An arginine projecting from a helix of Corynebacterium L-rhamnose mutarotase was the most distinctive residue of the site: in the starting complex, it faced two acidic side chains and another arginine from the binder, a helical minibinder of 89 residues. All structures and effects on binding described here were computed, not measured.

Target sequence: MPNSTPNSFTHLVESAHSEQNSRQCFQLHVKPECIDEYVRAHQNVWPEMLNALTECGWRNYSLFLREEDGLVIGYFEADDVEEARRLMGQHPVNAKWQKEMAQYFVPGSPETPLPQYFRLT

Starting binder: HEEEMEEELEGLSLSDRRLLEDFINQMEIYEKLLEAEEAGEEFDEELLEASRDYALVIVENMSEALAKFVKKNYAEYKSSDELLEEYLQ

Modelled complex:
Amino acid sequence: MPNSTPNSFTHLVESAHSEQNSRQCFQLHVKPECIDEYVRAHQNVWPEMLNALTECGWRNYSLFLREEDGLVIGYFEADDVEEARRLMGQHPVNAKWQKEMAQYFVPGSPETPLPQYFRLT
Amino acid sequence: HEEEMEEELEGLSLSDRRLLEDFINQMEIYEKLLEAEEAGEEFDEELLEASRDYALVIVENMSEALAKFVKKNYAEYKSSDELLEEYLQ
């Protein structure tokens, strides 16, 4: 399989997409042995964390999990997803939440943004 | 200098750049709280510990390329946190 250059793929996606600031999709991996506990943690998200997400402009935030290998797909909307992510990353409750969640993630598999290449309008 | 840093930044993967943003956010929280502690002011001790602990998790997950980038371009964080300085050596 030929190696694609990052510039050619990035250029292709950017030329096909006009609203990249409003939606963000990302992936991460949870340790297989921690999947149940990770899911339970999201059934009991701290009220302060829920409030912070709303204050920072996150809307329609969903997490999807593939049980086979712990792949998590996250998706959210905002007026400006980069600003919304910046505000959340600076929010004090996020540091506490991320410290609590860190035990569940596969080392070396950080949150990775996934570019949108199609949207039905 | 800024031009060289910007070229190096563009060479990092999207995941590396996201992780860098997260690292910077935690270090700024942590350093602000350290300044309050040194000044004898009230501060959130739980947040100080959480921001430090999360920054360490971030450092442990950095690629070699990102770790080199941080060591070169963000040396100023070393002077305000001896423990994180050890990880970034």

That arginine was the target's Arg85, and it formed salt bridges with Glu21 and Asp22 on binder helix 2. The binder's Arg18 lay against it while pairing with the target's Glu82, and the same helix reached the target loop from Pro110 to Pro113. Binder helix 3 ran along the target's Lys96, Lys99 and Ala102 as far as Gly108. Each trial mutated the best design so far, initially this starting binder, and was judged against it.

Trial 1, Asp22Gln + Glu86Lys, was predicted to weaken binding. The binder's Asp22 had formed a salt bridge with the target's Arg85, whereas the neutral glutamine only grazed the target's Glu111. Binder position 86, on helix 6, had no lasting target contact in either form, so the lost charge pair was the likelier cause.

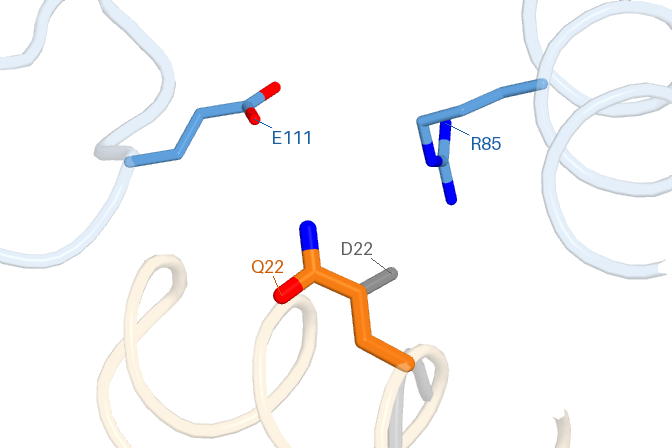
Asp22Gln near the target's Arg85 and Glu111, with the old side chain in gray, the new one in orange and target residues in blue. These views use one predicted model apiece and draw its polar contacts as dashes; the discussion ignores those that don't recur across predictions.

In trial 2, Glu46Met + Val57Ala was expected to reduce affinity sharply. On helix 3, Glu46 had both rested against the target's Lys96 and paired with its charge, but methionine hardly reached it. Alanine lost the contact that Val57 had made with the target's Ala102. Either loss could have mattered, and a new contact between the binder's Asn25 and the target's Gln90 did not make up for them.

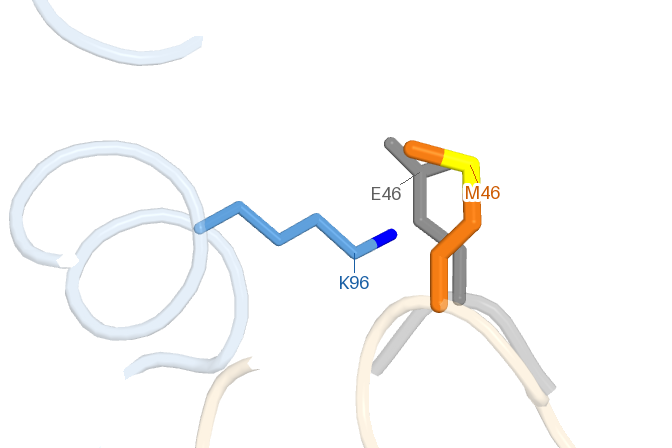
Glu46Met beside the target's Lys96.

Trial 3 introduced Asp22Glu + Leu47Tyr and badly underperformed in silico. The binder could not be placed reliably, so its new contacts were unknown. Glutamate kept the charge facing the target's Arg85 but lengthened the side chain, while tyrosine put a large ring where Leu47 had fitted against the target's Pro92 and Lys96. Either might have spoiled the fit.

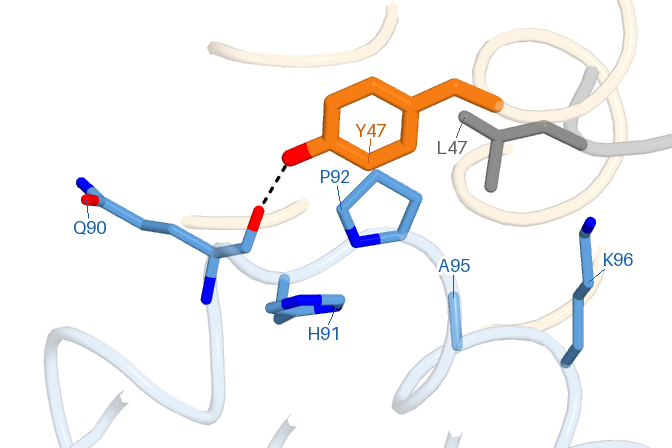
Leu47Tyr with the target's Gln90, His91, Pro92, Ala95 and Lys96.

Leu19Ala + Gln26Ala, in trial 4, left predicted binding essentially unchanged. On helix 2, Leu19 had leaned on the target's Pro110, and Gln26 had formed a hydrogen bond to the backbone of the target's Gly89. Neither alanine kept a steady contact, which suggested that those interactions contributed little overall. The variant was not carried forward.

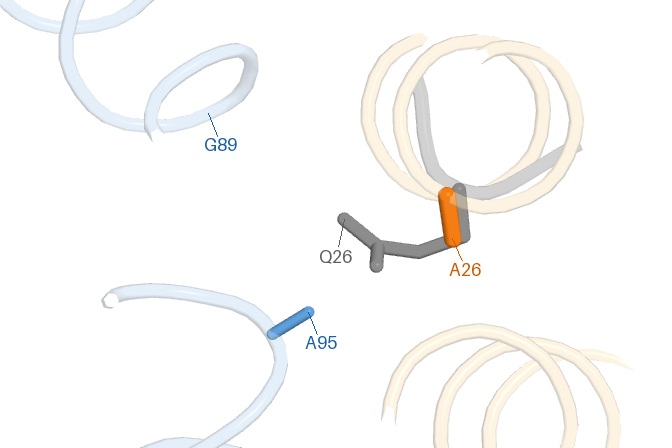
Gln26Ala near the target's Gly89 and Ala95.

Trial 5, Glu46Arg + Asn61His, was predicted to impair binding severely, and no trustworthy arrangement of the complex emerged. Arginine reversed the charge facing the target's Lys96, plausibly turning attraction into repulsion. Histidine was bulkier than the asparagine that had touched the target's Pro107 and hydrogen-bonded to its Gly108 backbone. The two effects could not be separated.

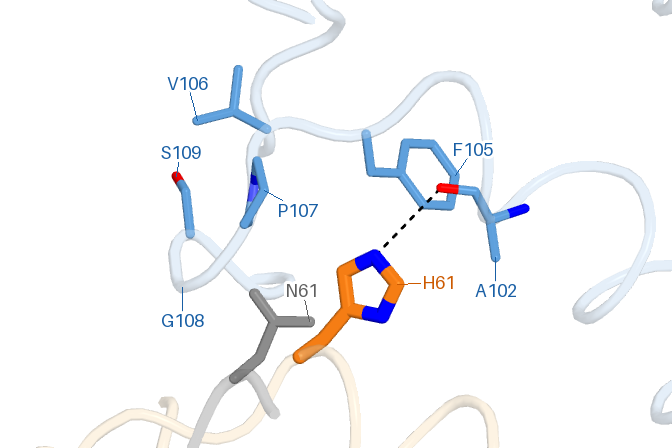
Asn61His with the target's Ala102 and Phe105 through Ser109.

With Asn25Ser + Glu49Tyr, trial 6 performed about the same in silico as the best design so far. Asn25 had sat against the target's Gly89, and serine met neighboring Gln90 instead. Tyrosine gave up Glu49's faint contact with the target's Lys99, while the binder's Glu21 gained one with the target's Arg86. Both mutated positions appeared tolerant, but the starting design was retained.

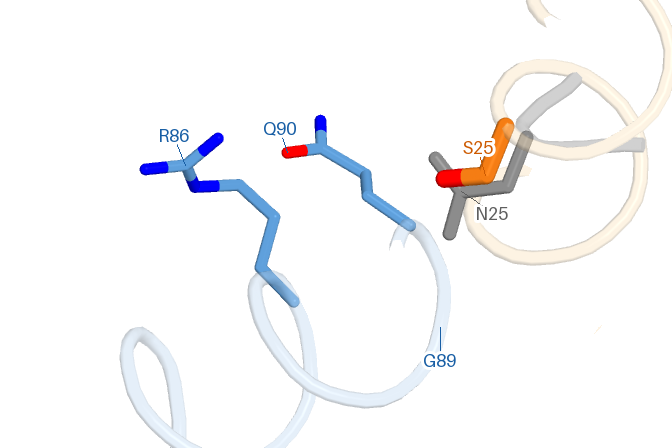
Asn25Ser near the target's Arg86, Gly89 and Gln90.

Trial 7 combined Ser51Ile + Tyr54Leu and was expected to reduce affinity greatly. On helix 3, Ser51 had brushed the target's Ala95 and Tyr54 had lain against its Gln98. The variant's position on the target was uncertain, so crowding by the branched isoleucine and loss of the broad aromatic surface remained only possible explanations.

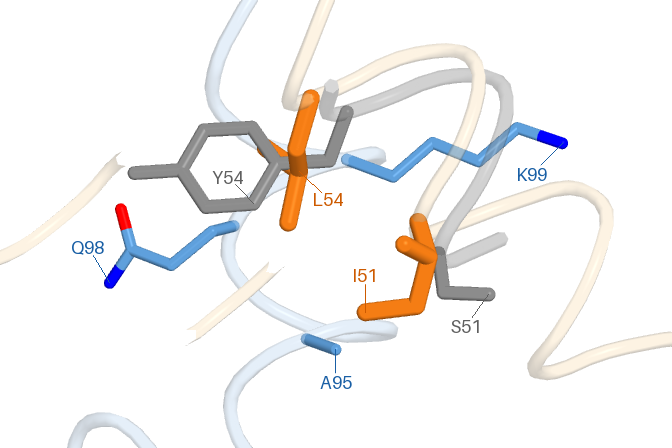
Ser51Ile + Tyr54Leu with the target's Ala95, Gln98 and Lys99.

In trial 8, Leu14Tyr + Leu19Ser was predicted to weaken binding substantially. Tyrosine preserved Leu14's contact with the target's Pro113 and added a hydrogen bond to its Glu82, while serine scarcely reached its Pro110. Elsewhere, the salt bridge between the binder's Asp22 and the target's Arg85 disappeared. Since shortening Leu19 had been tolerated in trial 4, this indirect loss may have mattered more. A new hydrogen bond did not guarantee a better interface.

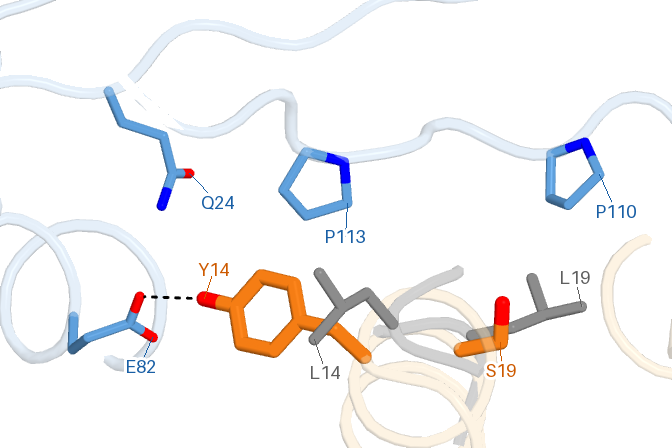
Leu14Tyr + Leu19Ser with the target's Gln24, Glu82, Pro110 and Pro113.

Trial 9, Leu14Met + Asp22Gln, underperformed in silico. Methionine rested on the target's Pro113 as leucine had, but Gln22 again traded the salt bridge with the target's Arg85 for a glancing contact with its Glu111. The same mutation had accompanied a similar setback in trial 1, strengthening the case that Asp22 mattered.

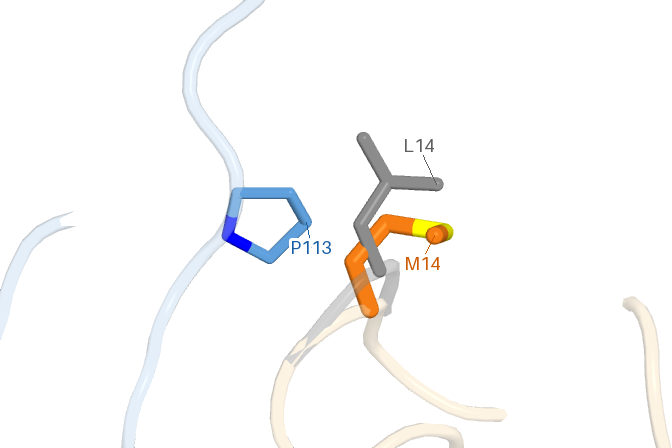
Leu14Met beside the target's Pro113.

Ile29Leu + Asn61Gln, in trial 10, was predicted to impair binding heavily. Leucine lost Ile29's marginal contacts with the target's Gly89 and Gln90. Glutamine kept Asn61's amide group, yet it only skimmed the target loop from Val106 to Pro110 and lost the hydrogen bond to Gly108. Hydrogen bonds depend on distance and angle, so one extra methylene may have been enough to misplace the amide.

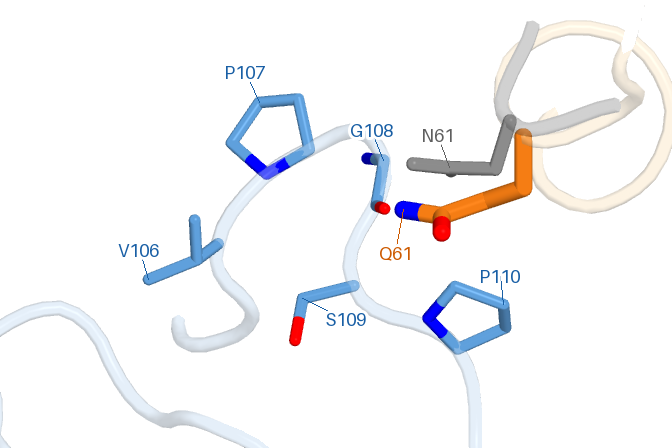
Asn61Gln along the target's Val106 through Pro110.

Trial 11 tested Leu47Phe + Glu49Ile, which underperformed by a wide margin in silico. Phenylalanine lay against the target's His91 and Pro92 but lost leucine's contact with Lys96, and Ile49 made no lasting contact. The binder's Glu21 and Asp44 also lost their salt bridges to the target's Arg85 and Lys96, and the binder's Asn25 left the target's Gly89. Because position 49 had tolerated tyrosine, the larger ring at position 47 was the likelier source of this disturbance.

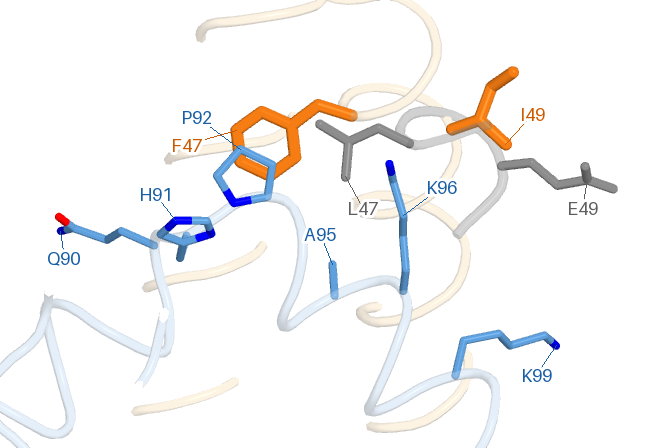
Leu47Phe + Glu49Ile with the target's Gln90, His91, Pro92, Ala95, Lys96 and Lys99.

In trial 12, Leu14Pro + Ala50Gly was expected to reduce affinity drastically, and the binding mode was unresolved. Leu14 had covered the target's Pro113, and Ala50 had nestled among its Ala95, Lys96 and Lys99. Proline and glycine both tend to destabilize helices, so the mutations might have harmed the binder's shape as well as its packing.

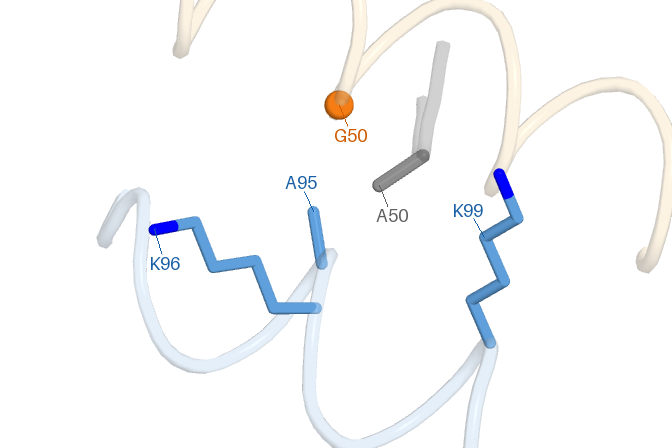
Ala50Gly with the target's Ala95, Lys96 and Lys99.

Trial 13, Arg18Asp + Ile29Asn, was predicted to weaken binding greatly and gave no dependable model of the complex. Arg18 had paired with the target's Glu82 and lain along its Arg85 and Pro113. A short aspartate might have lost that packing and repelled Glu82, while asparagine replaced a hydrophobic residue of helix 2 with a polar one less suited to a helix.

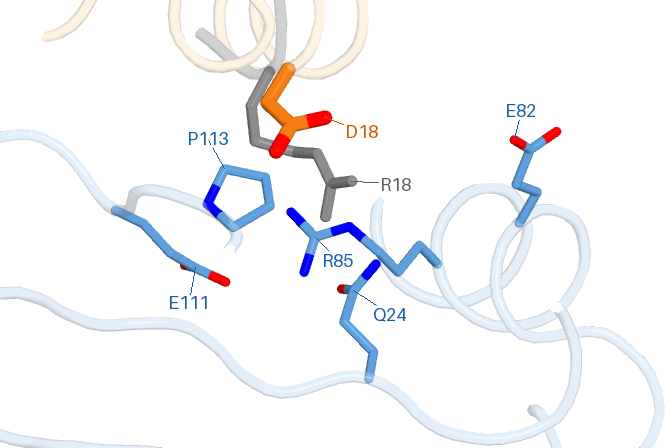
Arg18Asp with the target's Gln24, Glu82, Arg85, Glu111 and Pro113.

The mutations of trial 14, Glu46Asn + Leu47Lys, were predicted to impair binding severely. Both original residues had contacted the target's Lys96. The variant removed an acidic partner of that lysine and put a positive charge in place of its hydrophobic neighbor. Repulsion was a reasonable inference, although the binder's placement was too uncertain to confirm it.

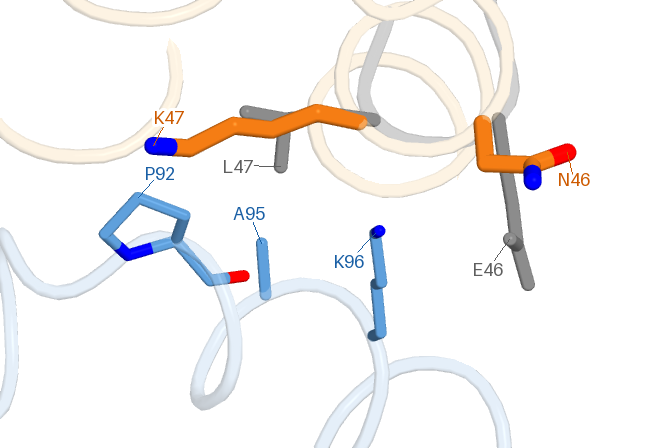
Glu46Asn + Leu47Lys laid onto the earlier design's pose, with the target's Pro92, Ala95 and Lys96.

Trial 15 made Leu14Lys + Leu19Val and strongly underperformed in silico. Valine maintained the contact with the target's Pro110, but lysine no longer engaged its Pro113. Given the earlier tolerance of alanine at binder position 19, the loss of hydrophobic packing at position 14 seemed the better explanation.

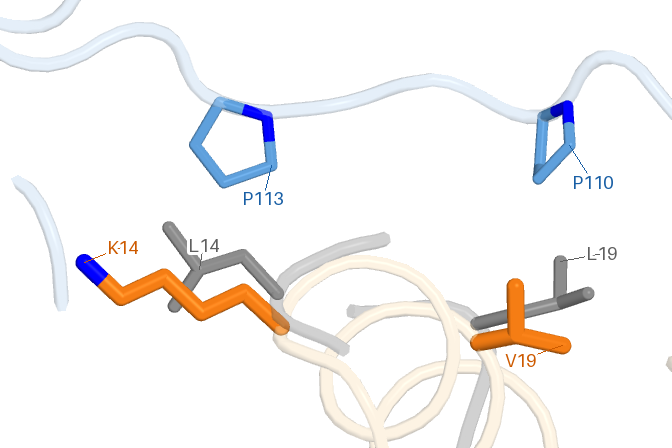
Leu14Lys + Leu19Val beside the target's Pro110 and Pro113.

In trial 16, Arg18Gln + Glu37Arg was predicted to strengthen binding. Glutamine still lay against the target's Arg85 and Pro113. It gave up the salt bridge to the target's Glu82 but also removed a positive charge beside Arg85, and that relief may have outweighed the loss. Unlike the aspartate of trial 13, it brought no negative charge near Glu82. Binder position 37 had no steady contact before or after, though an indirect contribution could not be excluded. Both mutations were carried forward.

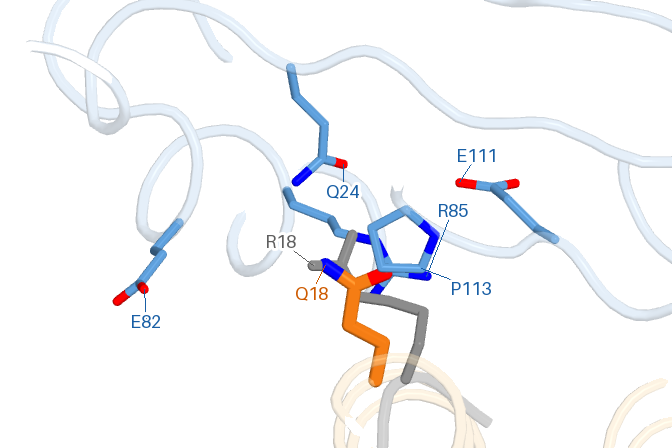
Arg18Gln with the target's Gln24, Glu82, Arg85, Glu111 and Pro113.

Trial 17 added Leu19Met + Gln26Val and was expected to enhance affinity over the new best design so far. Methionine kept the contact with the target's Pro110, while valine exchanged the hydrogen bond to its Gly89 for a light touch on its Ala95. The binder's Gln18 gained a backbone hydrogen bond with the target's Arg85, and the binder's Tyr54 replaced its Ala50 against the target's Ala95. The mutated residues' own contacts did not explain the gain, which may have come from a small resettling of the interface. Both mutations were kept.

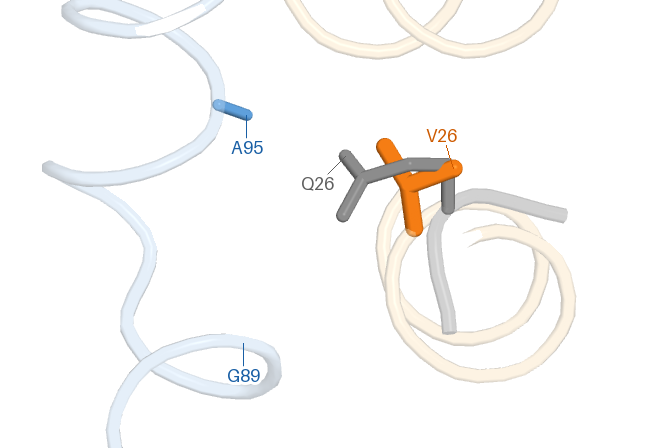
Gln26Val near the target's Gly89 and Ala95.

The best design overall was therefore Arg18Gln + Leu19Met + Gln26Val + Glu37Arg. It outperformed the starting binder in silico, and its interface was predicted with confidence.

Final binder: HEEEMEEELEGLSLSDRQMLEDFINVMEIYEKLLEAREAGEEFDEELLEASRDYALVIVENMSEALAKFVKKNYAEYKSSDELLEEYLQ

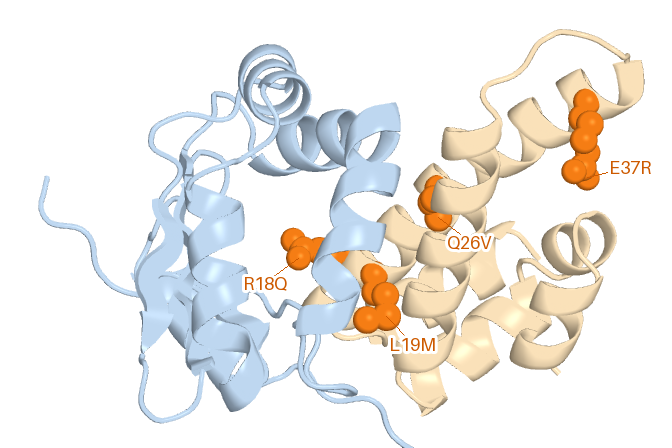
The final complex, with the target in pale blue, the binder in pale orange and side chains that differ from the start as orange spheres.

For this target, the predictions favored a binder that met basic side chains with acidic ones: Asp22 against the target's Arg85, Asp44 and Glu46 against its Lys96, and Asp53 against its Lys99. The evidence was clearest for Asp22, whereas Asp44 and Asp53 were never mutated. At binder position 18, the preferred design had a neutral glutamine, long enough to pack against the target's Arg85 without repelling it.

Around those charges, the predictions favored closely fitted side chains: Leu14 on the target's Pro113, Leu47 on its Pro92 and Lys96, small Ala50 by its two lysines, aromatic Tyr54 on its Ala95 and Gln98, and Val57 on its Ala102. The short amide of Asn61 suited the backbone of the target's Gly108. Binder positions 19, 25, 26 and 49 allowed more variation, with methionine at 19 and valine at 26 in the best combination.

Because the mutations came in pairs, each single-position preference remained an inference. Taken together, the predictions argued against neutralizing Asp22 or Glu46, putting positive charge beside the target's Arg85 or Lys96, placing aromatic rings at binder positions 14 or 47, enlarging Asn61, and introducing proline or glycine into the contacting helices.